The target is a glyoxalase/fosfomycin resistance/dioxygenase domain-containing protein from Cytophagales: MKLETIVPNLMVEDVRQTINYYHGVLGFDTVSVLPESGDELDWARVKKGNVEIMFQSEDSLKKDIPELRDEEPGGGLTLFIKMTGVNEYYDYLYTSSDVVDHIKDTHYGMREFTIRDVNGYYLTFAEEIS

The starting binder is an antibody Fv: VH: QVQLQESGPGLVKPSETLSLTCTVSGFSVDNANWHWVRQAPGKGLEWLGVINNFGITNYNTPFTSRLTISVDTSKNQFSLKLSSVTAADTAVYYCARLTIEPIGHWGQGTLVTVSS VL: EIVLTQSPDFQSVTPKEKVTITCRASQSIETTLHWYQQKPDQSPKLLIKHASELESGIPSRFSGSGSGTDFTLTINSLEAEDAATYYCQQLYDKPITFGQGTKLEIK

Here is the predicted structure of the unmutated complex.
């Protein structure tokens, strides 16, 4: 038995708005959507390099997993994304995104920064120093 | 290998619009920010603004009402329009990729004189 | 916005001397401070990145140090070709800002 990868599926209010933000601000590409046509999306998957993220509308996700019926978007989870070229990505993002923690070198050997996305999810982009 | 080159009129009349184009060669435009910086004669460097390859802009506060930066990825170009110019806008204008990693690149600069 | 204040504004220097230029930020910028050299009628040229990292192709007589708010560019054993204006720059937060510049001239 081998686990291959993990892909977060985030609860959001507006899937179309979310993928537009991830494309226009963060530079992710949209890989697939459901339904395949129309403006009202239930679900989408985006990708940048080897990193994939999925988004699902609150209504759709709660139908699929009824145990989530009392949960709200944007709670309890942050994404820690390892990368190369963190200085370049910071230079790309800091003028057009909501940077909540500016780029810094940490005591645990990472150069990192944190943004808040359009839905209030926090993404930390980090690169190992040396 | 990477080159940025400014082009446009070197003389602009007061109250008119200053318009410059930067042509980028030798570089893929993916995930890059395109900046404009100016330097009045004998003065320091002043950042004007930036556009990413998706058209998201950020302008230095004094210029927000007069400055438009745009990108044409099909031509690998980006441009500057500064409206309602005065003599105070006389400067050398640089287009630049102000990244540190990979190393940024500056155009050679072009002098724009605002005069009657 | 982050104001960068350089010192001195101007310095007349003798070849082979050690030269020190300072840059003070109005708030902490960690190590996100970069140094440029600009010769007359030329575009700025990156010397030092991230406060202390020498850019490829730059002579080892140039060095940088500091973090937080206080930064230093040092030229050990000045050469005549080092006569130029030097700028510090931050890419820590928008708007991007530069120091006012330090002009070095040869005596």
């Amino acid at each position: 038995m081998k686990l291959e990868t993990i892909v977060p599926n985030l609860m959001v209010e507006d899937v179309r708005q979310t993928i537009n933000y991830y494309h226009g601000v963060l530079g992710f590409d949209t890989v697939s959507v459901l339904p395949e046509s129309g403006d009202e999306l239930d679900w989408a998957r985006v990708k940048k390099g080897n990193v994939e993220i999925m988004f699902q509308s609150e209504d759709s996700l709660k139908k699929d997993i009824p145990e989530l019926r009392d949960e709200e978007p944007g709670g309890g989870l942050t994404l820690f994304i390892k990368m190369t070229g963190v200085n370049e990505y910071y230079d790309y993002l800091y003028t057009s995104s909501d940077v909540v923690d500016h780029i810094k070198d940490t005591h645990y050997g990472m150069r990192e920064f944190t943004i808040r996305d359009v839905n209030g999810y926090y993404l930390t982009f980090a690169e190992e120093i040396s | 290998q990477v080159q940025l080159q400014e082009s446009g009129p070197g003389l602009v009349k007061p109250s008119e619009t200053l318009s410059l184009t930067c042509t980028v060669s030798g570089f893929s435009v993916d995930n890059a920010n395109w900046h404009w910086v100016r330097q009045a004669p004998g003065k320091g460097l002043e950042w004007l603004g930036v556009i990413n390859n998706f058209g998201i802009t950020n302008y230095n506060t004094p210029f927000t009402s007069r400055l438009t930066i745009s990108v044409d990825t099909s031509k690998n170009q980006f441009s500057l329009k500064l409206s309602s110019v005065t003599a105070a806008d006389t400067a050398v204008y640089y287009c630049a990729r102000l990244t540190i990693e990979p190393i940024g690149h500056w155009g050679q600069g072009t002098l724009v004189t605002v005069s009657s | 916005e982050i104001v960068l204040t350089q010192s001195p504004d101007f310095q007349s220097v003798t070849p082979k001397e050690k030269v020190t230029i300072t840059c003070r930020a109005s708030q902490s910028i960690e190590t996100t401070l970069h140094w440029y050299q600009q010769k007359p009628d030329q575009s700025p040229k990156l010397l030092i990145k991230h406060a202390s990292e020498l850019e490829s192709g730059i002579p080892s007589r140039f060095s940088g140090s500091g973090s937080g708010t206080d930064f230093t560019l040092t030229i050990n054993s000045l050469e005549a070709e080092d006569a130029a204006t030097y700028y510090c720059q931050q890419l820590y937060d928008k708007p991007i800002t530069f120091g006012q510049g330090t002009k070095l001239e040869i005596k």

The site centers on the target helix running from Asn87 to Tyr94. Around it lie target His23 and Gly24, a loop carrying Thr95 and Ser96, and the stretch from His102 to Lys104. Residues are numbered sequentially along each chain, not by an antibody scheme.

All structures and changes in binding here come from computation, not experiment. Each candidate is compared with the reference, the best design so far.

## Candidate 1

Problem: Light-chain Glu53 changes to Asp and light-chain Asp93 to Gln. Glu53 has no steady target contact, while Asp93 touches and hydrogen-bonds to target His102. Is binding up, down, or flat?

Solution: Down, by prediction, so the starting design remains the reference. The candidate cannot be placed reliably on the target, leaving no contacts to explain the loss.

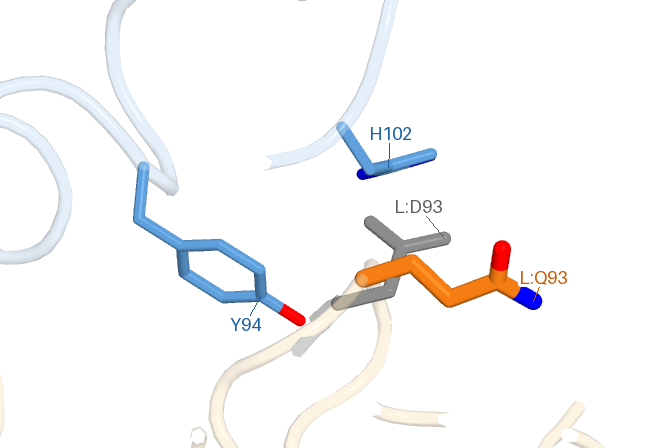
Light-chain Asp93 to Gln, with the old side chain gray, the new one orange, and target Tyr94 and His102 blue. These views use one predicted model apiece and draw its polar contacts as dashes; a bond that most other predictions lack is treated as absent in the text.

## Candidate 2

Problem: Heavy-chain Phe54 changes to Thr and light-chain Glu30 to Asp. Phe54 rests against target His23 and Gly24, and Glu30 against target Lys104. Estimate whether this improves, impairs, or maintains binding.

Solution: It is predicted to improve binding and becomes the reference. Thr54 keeps both contacts and hydrogen-bonds to the target Gly24 backbone, while Asp30 grazes target Lys104 and Arg111. Light-chain Lys94 also gains a hydrogen bond to the target Ser97 backbone. A small polar side chain may suit the exposed backbone near target Gly24, though neither mutation is tested alone.

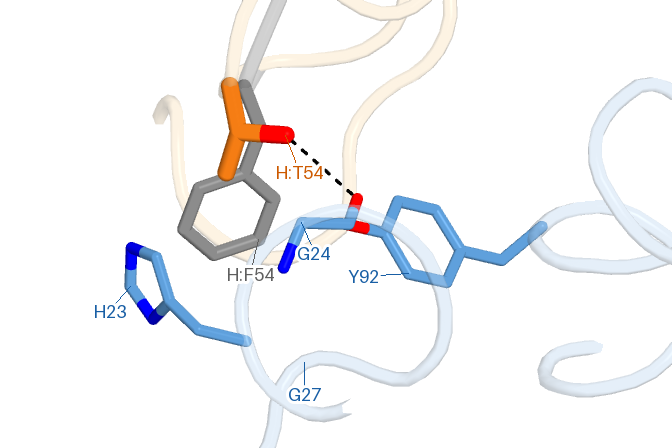
Heavy-chain Phe54 to Thr, with target His23, Gly24, Gly27 and Tyr92.

## Candidate 3

Problem: Light-chain Lys94 changes to Tyr and light-chain Ile96 to Trp. Lys94 touches target Thr95 and hydrogen-bonds to the target backbone at Tyr94 and Ser97, while Ile96 lies against target Tyr94. Would you regret ordering this?

Solution: Probably; predicted binding gets far worse, and the reference stays. No dependable complex emerges. Two large aromatic side chains may crowd this patch, and tyrosine is unlikely to reproduce lysine's hydrogen bonds.

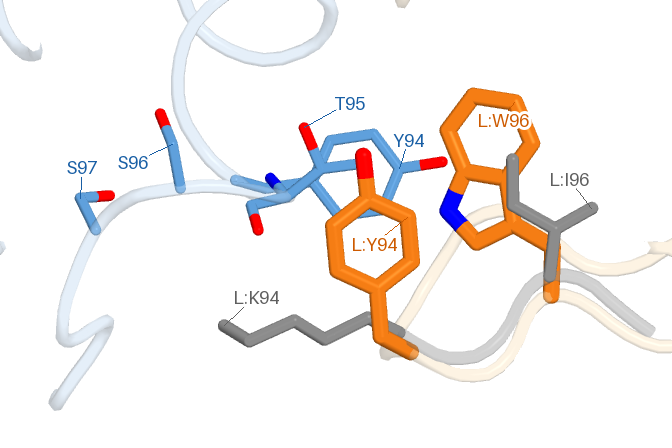
Light-chain Lys94 to Tyr and Ile96 to Trp, laid onto the reference pose beside target Tyr94 through Ser97.

## Candidate 4

Problem: Heavy-chain Glu101 changes to Asp and light-chain Tyr92 to Arg. Glu101 hydrogen-bonds to target Asn87. Tyr92 leans on target His102, and its backbone hydrogen-bonds to target Tyr90. Is binding up, down, or flat?

Solution: Sharply down in the prediction, so neither mutation is kept. The binding geometry is uncertain. The shorter aspartate might fall short of target Asn87, or arginine's charge might be unwelcome near target His102.

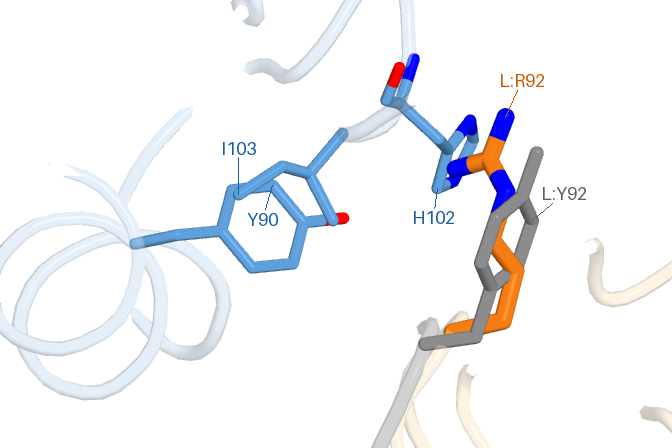
Light-chain Tyr92 to Arg, laid onto the reference pose beside target Tyr90, His102 and Ile103.

## Candidate 5

Problem: Heavy-chain Asn58 changes to His and light-chain Ile96 to Pro. Asn58 touches target Thr95 and hydrogen-bonds to its backbone, while Ile96 meets target Tyr94. Does this improve, impair, or maintain binding?

Solution: It is expected to improve binding, and both mutations carry forward. His58 preserves asparagine's contacts, and Pro96 brushes target Tyr94 and Thr95. Heavy-chain Asn52 now reaches target Tyr92, and light-chain Lys94 settles against target Tyr94. Compact, rigid proline may help seat its loop, although histidine could also contribute.

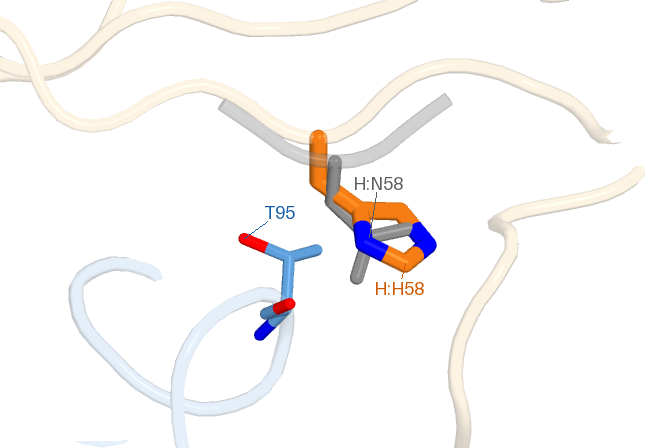
Heavy-chain Asn58 to His, with target Thr95.

## Candidate 6

Problem: Heavy-chain Asn53 changes to Ser and heavy-chain Pro102 to Gly. Asn53 hydrogen-bonds to target Tyr92, and Pro102 sits against target Glu88. Would you regret this order?

Solution: No; predicted binding improves, making this the reference. Ser53 only skims target His23, as Gly102 does target Glu88, but the binder shifts. Heavy-chain Asp30 gains a hydrogen bond to target His23, and heavy-chain Trp47 and Asn52 meet target Thr95 and Gly24, respectively. Some contacts disappear, including heavy-chain Thr54's hydrogen bond. The smaller residues may permit a better overall fit.

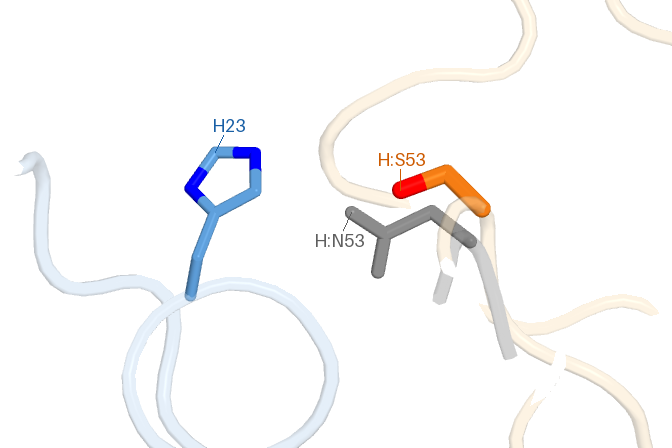
Heavy-chain Asn53 to Ser near target His23, with the old binder laid onto the new pose.

## Candidate 7

Problem: Heavy-chain Gly102 changes to His and light-chain Leu91 to Lys. Gly102 grazes target Glu88, and Leu91 rests against target Asp91 and Tyr94. Is binding up, down, or flat?

Solution: Down, as computed, and the reference holds. His102 finds no steady partner, while Lys91 touches the same residues as leucine. Lysine forms no evident salt bridge with target Asp91, so burying its charge may cost more than it returns.

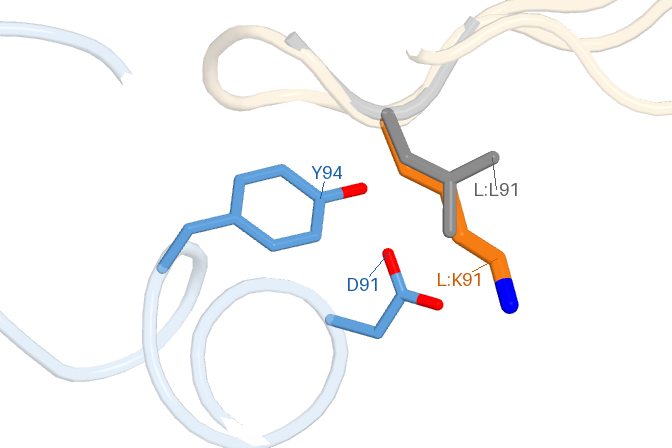
Light-chain Leu91 to Lys, with target Asp91 and Tyr94.

## Candidate 8

Problem: Light-chain Thr32 changes to Tyr and light-chain His50 to Arg. Thr32 touches target Tyr90. His50 contacts target Asn87 and Asp91, hydrogen-bonding to the latter. Estimate whether binding improves, suffers, or holds.

Solution: It is predicted to suffer greatly, so both mutations are dropped. Tyr32 meets target Ile103 instead, and Arg50 sits near target Arg111, without histidine's helix contacts. Heavy-chain Asp30 and Asn52 also lose hydrogen bonds. Repulsion between the arginines is a plausible cause, perhaps compounded by tyrosine's bulk.

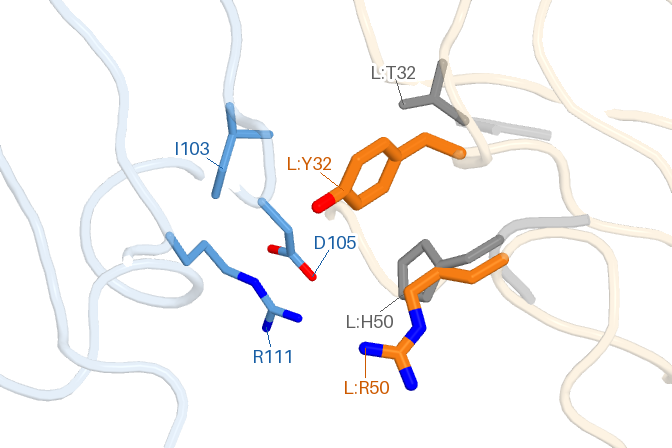
Light-chain His50 to Arg and Thr32 to Tyr near target Ile103, Asp105 and Arg111, with the old binder laid onto the new pose.

## Candidate 9

Problem: Heavy-chain Ile100 changes to Val and light-chain Asp30 to Ser. Ile100 nestles against target Tyr89 and Tyr92, and in the current reference this Asp30 forms a salt bridge with target Arg111. Would you regret ordering the pair?

Solution: Probably; computed binding is far worse, and the reference stands. There is no trustworthy complex to inspect, but valine offers less hydrophobic surface and serine lacks the bridging charge. Either loss could matter.

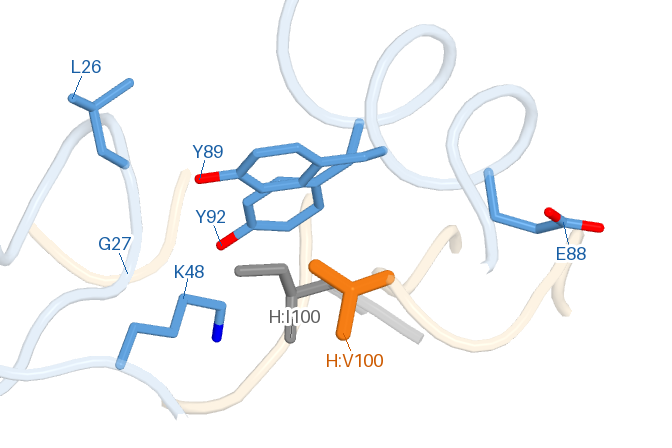
Heavy-chain Ile100 to Val, with target residues including Leu26, Tyr89 and Tyr92.

## Candidate 10

Problem: Heavy-chain Val50 changes to Glu and light-chain Tyr92 to Gln. Val50 touches target Thr95, while Tyr92 contacts target His102 and hydrogen-bonds through its backbone to target Tyr90. Is binding up, down, or flat?

Solution: Far down, by prediction, and neither mutation is kept. The candidate's placement is unresolved. Glutamate may bury a charge where valine made a nonpolar contact, though glutamine's share cannot be separated.

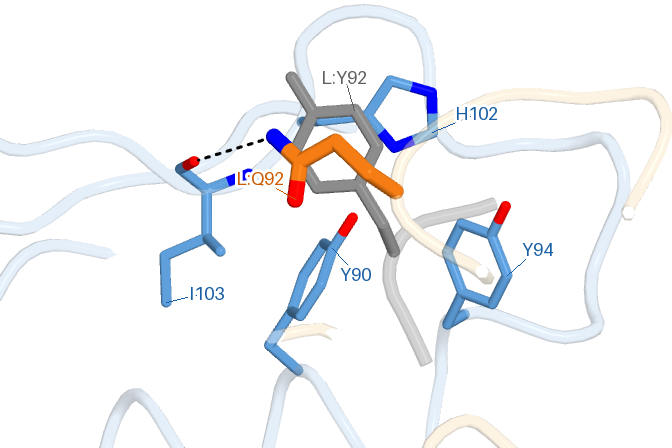
Light-chain Tyr92 to Gln, with target Tyr90, Tyr94, His102 and Ile103.

## Candidate 11

Problem: Heavy-chain Asn33 changes to Glu and heavy-chain Asn52 to Phe. The asparagines touch target Tyr92 and Gly24, respectively, each hydrogen-bonding to its partner's backbone. Does this improve, impair, or maintain binding?

Solution: It is expected to impair binding severely, leaving the reference in place. No reliable arrangement is found. Neither new side chain normally donates a hydrogen bond, which may leave target backbone carbonyls without partners.

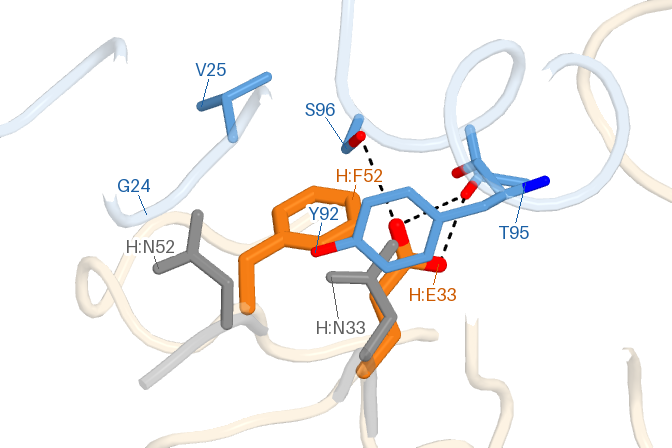
Heavy-chain Asn33 to Glu and Asn52 to Phe, with target residues including Gly24, Val25 and Tyr92.

## Candidate 12

Problem: Light-chain Leu91 changes to Tyr and light-chain Tyr92 to Asn. Leu91 contacts target Asp91 and Tyr94, while Tyr92 touches target His102 and bonds through its backbone to target Tyr90. Would you regret ordering this one?

Solution: Not really; predicted binding is about the same, and the reference stays. Tyr91 keeps leucine's contacts and adds target Tyr90. Asn92 retains the backbone hydrogen bond but loses target His102. Light-chain His34 replaces light-chain His50 in hydrogen-bonding to target Asp91. Gains and losses may cancel.

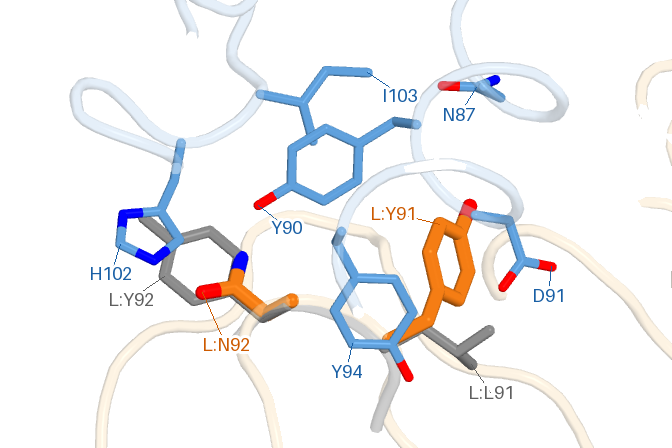
Light-chain Leu91 to Tyr and Tyr92 to Asn, with target residues including Tyr90, Asp91, Tyr94 and His102.

## Candidate 13

Problem: Heavy-chain Ile56 changes to Trp and light-chain Asp93 to Val. Ile56 lies against target Val25, and Asp93 touches and hydrogen-bonds to target His102. Estimate whether this improves, impairs, or maintains binding.

Solution: It roughly maintains predicted binding, so the reference is unchanged. Trp56 contacts target Ser96 instead, and Val93 touches target His102 without a hydrogen bond. That bond may be dispensable, or offset by new contacts such as light-chain Tyr92 against target Ile103.

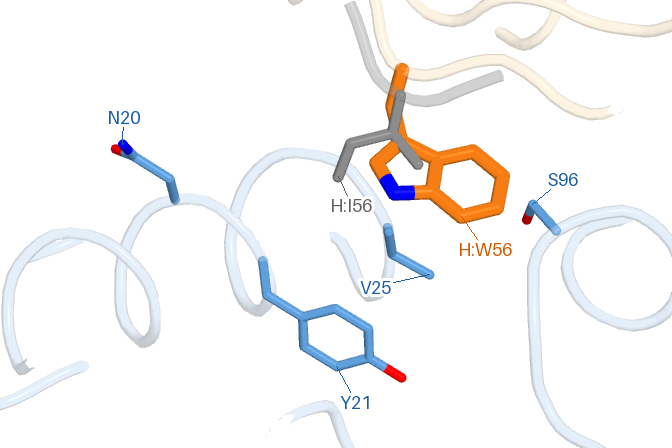
Heavy-chain Ile56 to Trp, with target Asn20, Tyr21, Val25 and Ser96.

## Candidate 14

Problem: Heavy-chain Asn31 changes to Asp and light-chain Asp30 to Tyr. Asn31 brushes target His23 and Tyr92, while Asp30 makes the salt bridge to target Arg111. Is binding up, down, or flat?

Solution: Steeply down, as modelled, and the reference holds. Asp31 has no steady contact. Tyr30 spreads across target Ile103, Lys104, Asp105 and Arg111, hydrogen-bonding to the last two. These additions may not repay the lost salt bridge and the hydrogen bonds lost by light-chain Thr31 and heavy-chain Asp30. The new heavy-chain charge could also contribute.

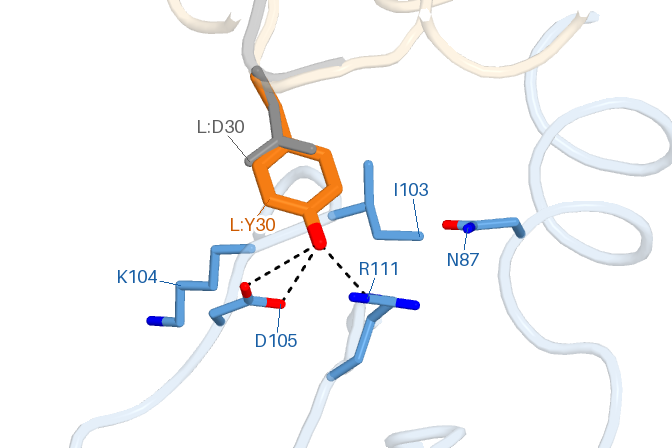
Light-chain Asp30 to Tyr, with target Asn87, Ile103, Lys104, Asp105 and Arg111.

## What the target favors

Candidate 6 is the best overall, with a confidently modelled interface and far better predicted binding than the start. It carries heavy-chain Asn53 to Ser, Phe54 to Thr, Asn58 to His and Pro102 to Gly, plus light-chain Glu30 to Asp and Ile96 to Pro.

Its sequence is: VH: QVQLQESGPGLVKPSETLSLTCTVSGFSVDNANWHWVRQAPGKGLEWLGVINSTGITHYNTPFTSRLTISVDTSKNQFSLKLSSVTAADTAVYYCARLTIEGIGHWGQGTLVTVSS VL: EIVLTQSPDFQSVTPKEKVTITCRASQSIDTTLHWYQQKPDQSPKLLIKHASELESGIPSRFSGSGSGTDFTLTINSLEAEDAATYYCQQLYDKPPTFGQGTKLEIK

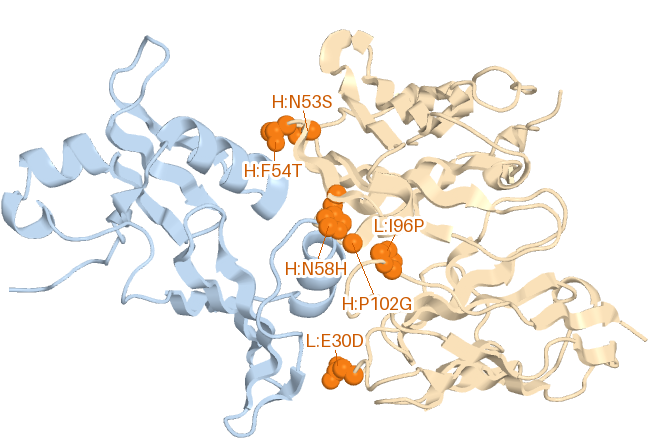
The whole final complex, with the target pale blue, the binder pale orange, and side chains that differ from the start as orange spheres.

Because the mutations come in pairs, preferences at single positions remain inferences. Along the central helix and adjoining loop, the predictions favor uncharged packing: heavy-chain Ile100 against target Tyr89 and Tyr92, heavy-chain Val50 against target Thr95, and light-chain Leu91 against target Asp91 and Tyr94.

Around these, they favor matched polar partners. Heavy-chain Asn33 and Asn52 and light-chain Lys94 hydrogen-bond to the target backbone, light-chain His50 to target Asp91, and heavy-chain Asp30 to target His23, while light-chain Asp30 pairs with target Arg111. Small residues appear to suit heavy-chain positions 53, 54 and 102 and light-chain position 96.

The predictions argue against new charges at heavy-chain position 50 or light-chain positions 91 and 92, positive charge near target Arg111, and bulky aromatics at light-chain positions 94 and 96. They also disfavor giving up the backbone-bonding asparagines at heavy-chain positions 33 and 52, or trading the salt bridge for a broader contact surface.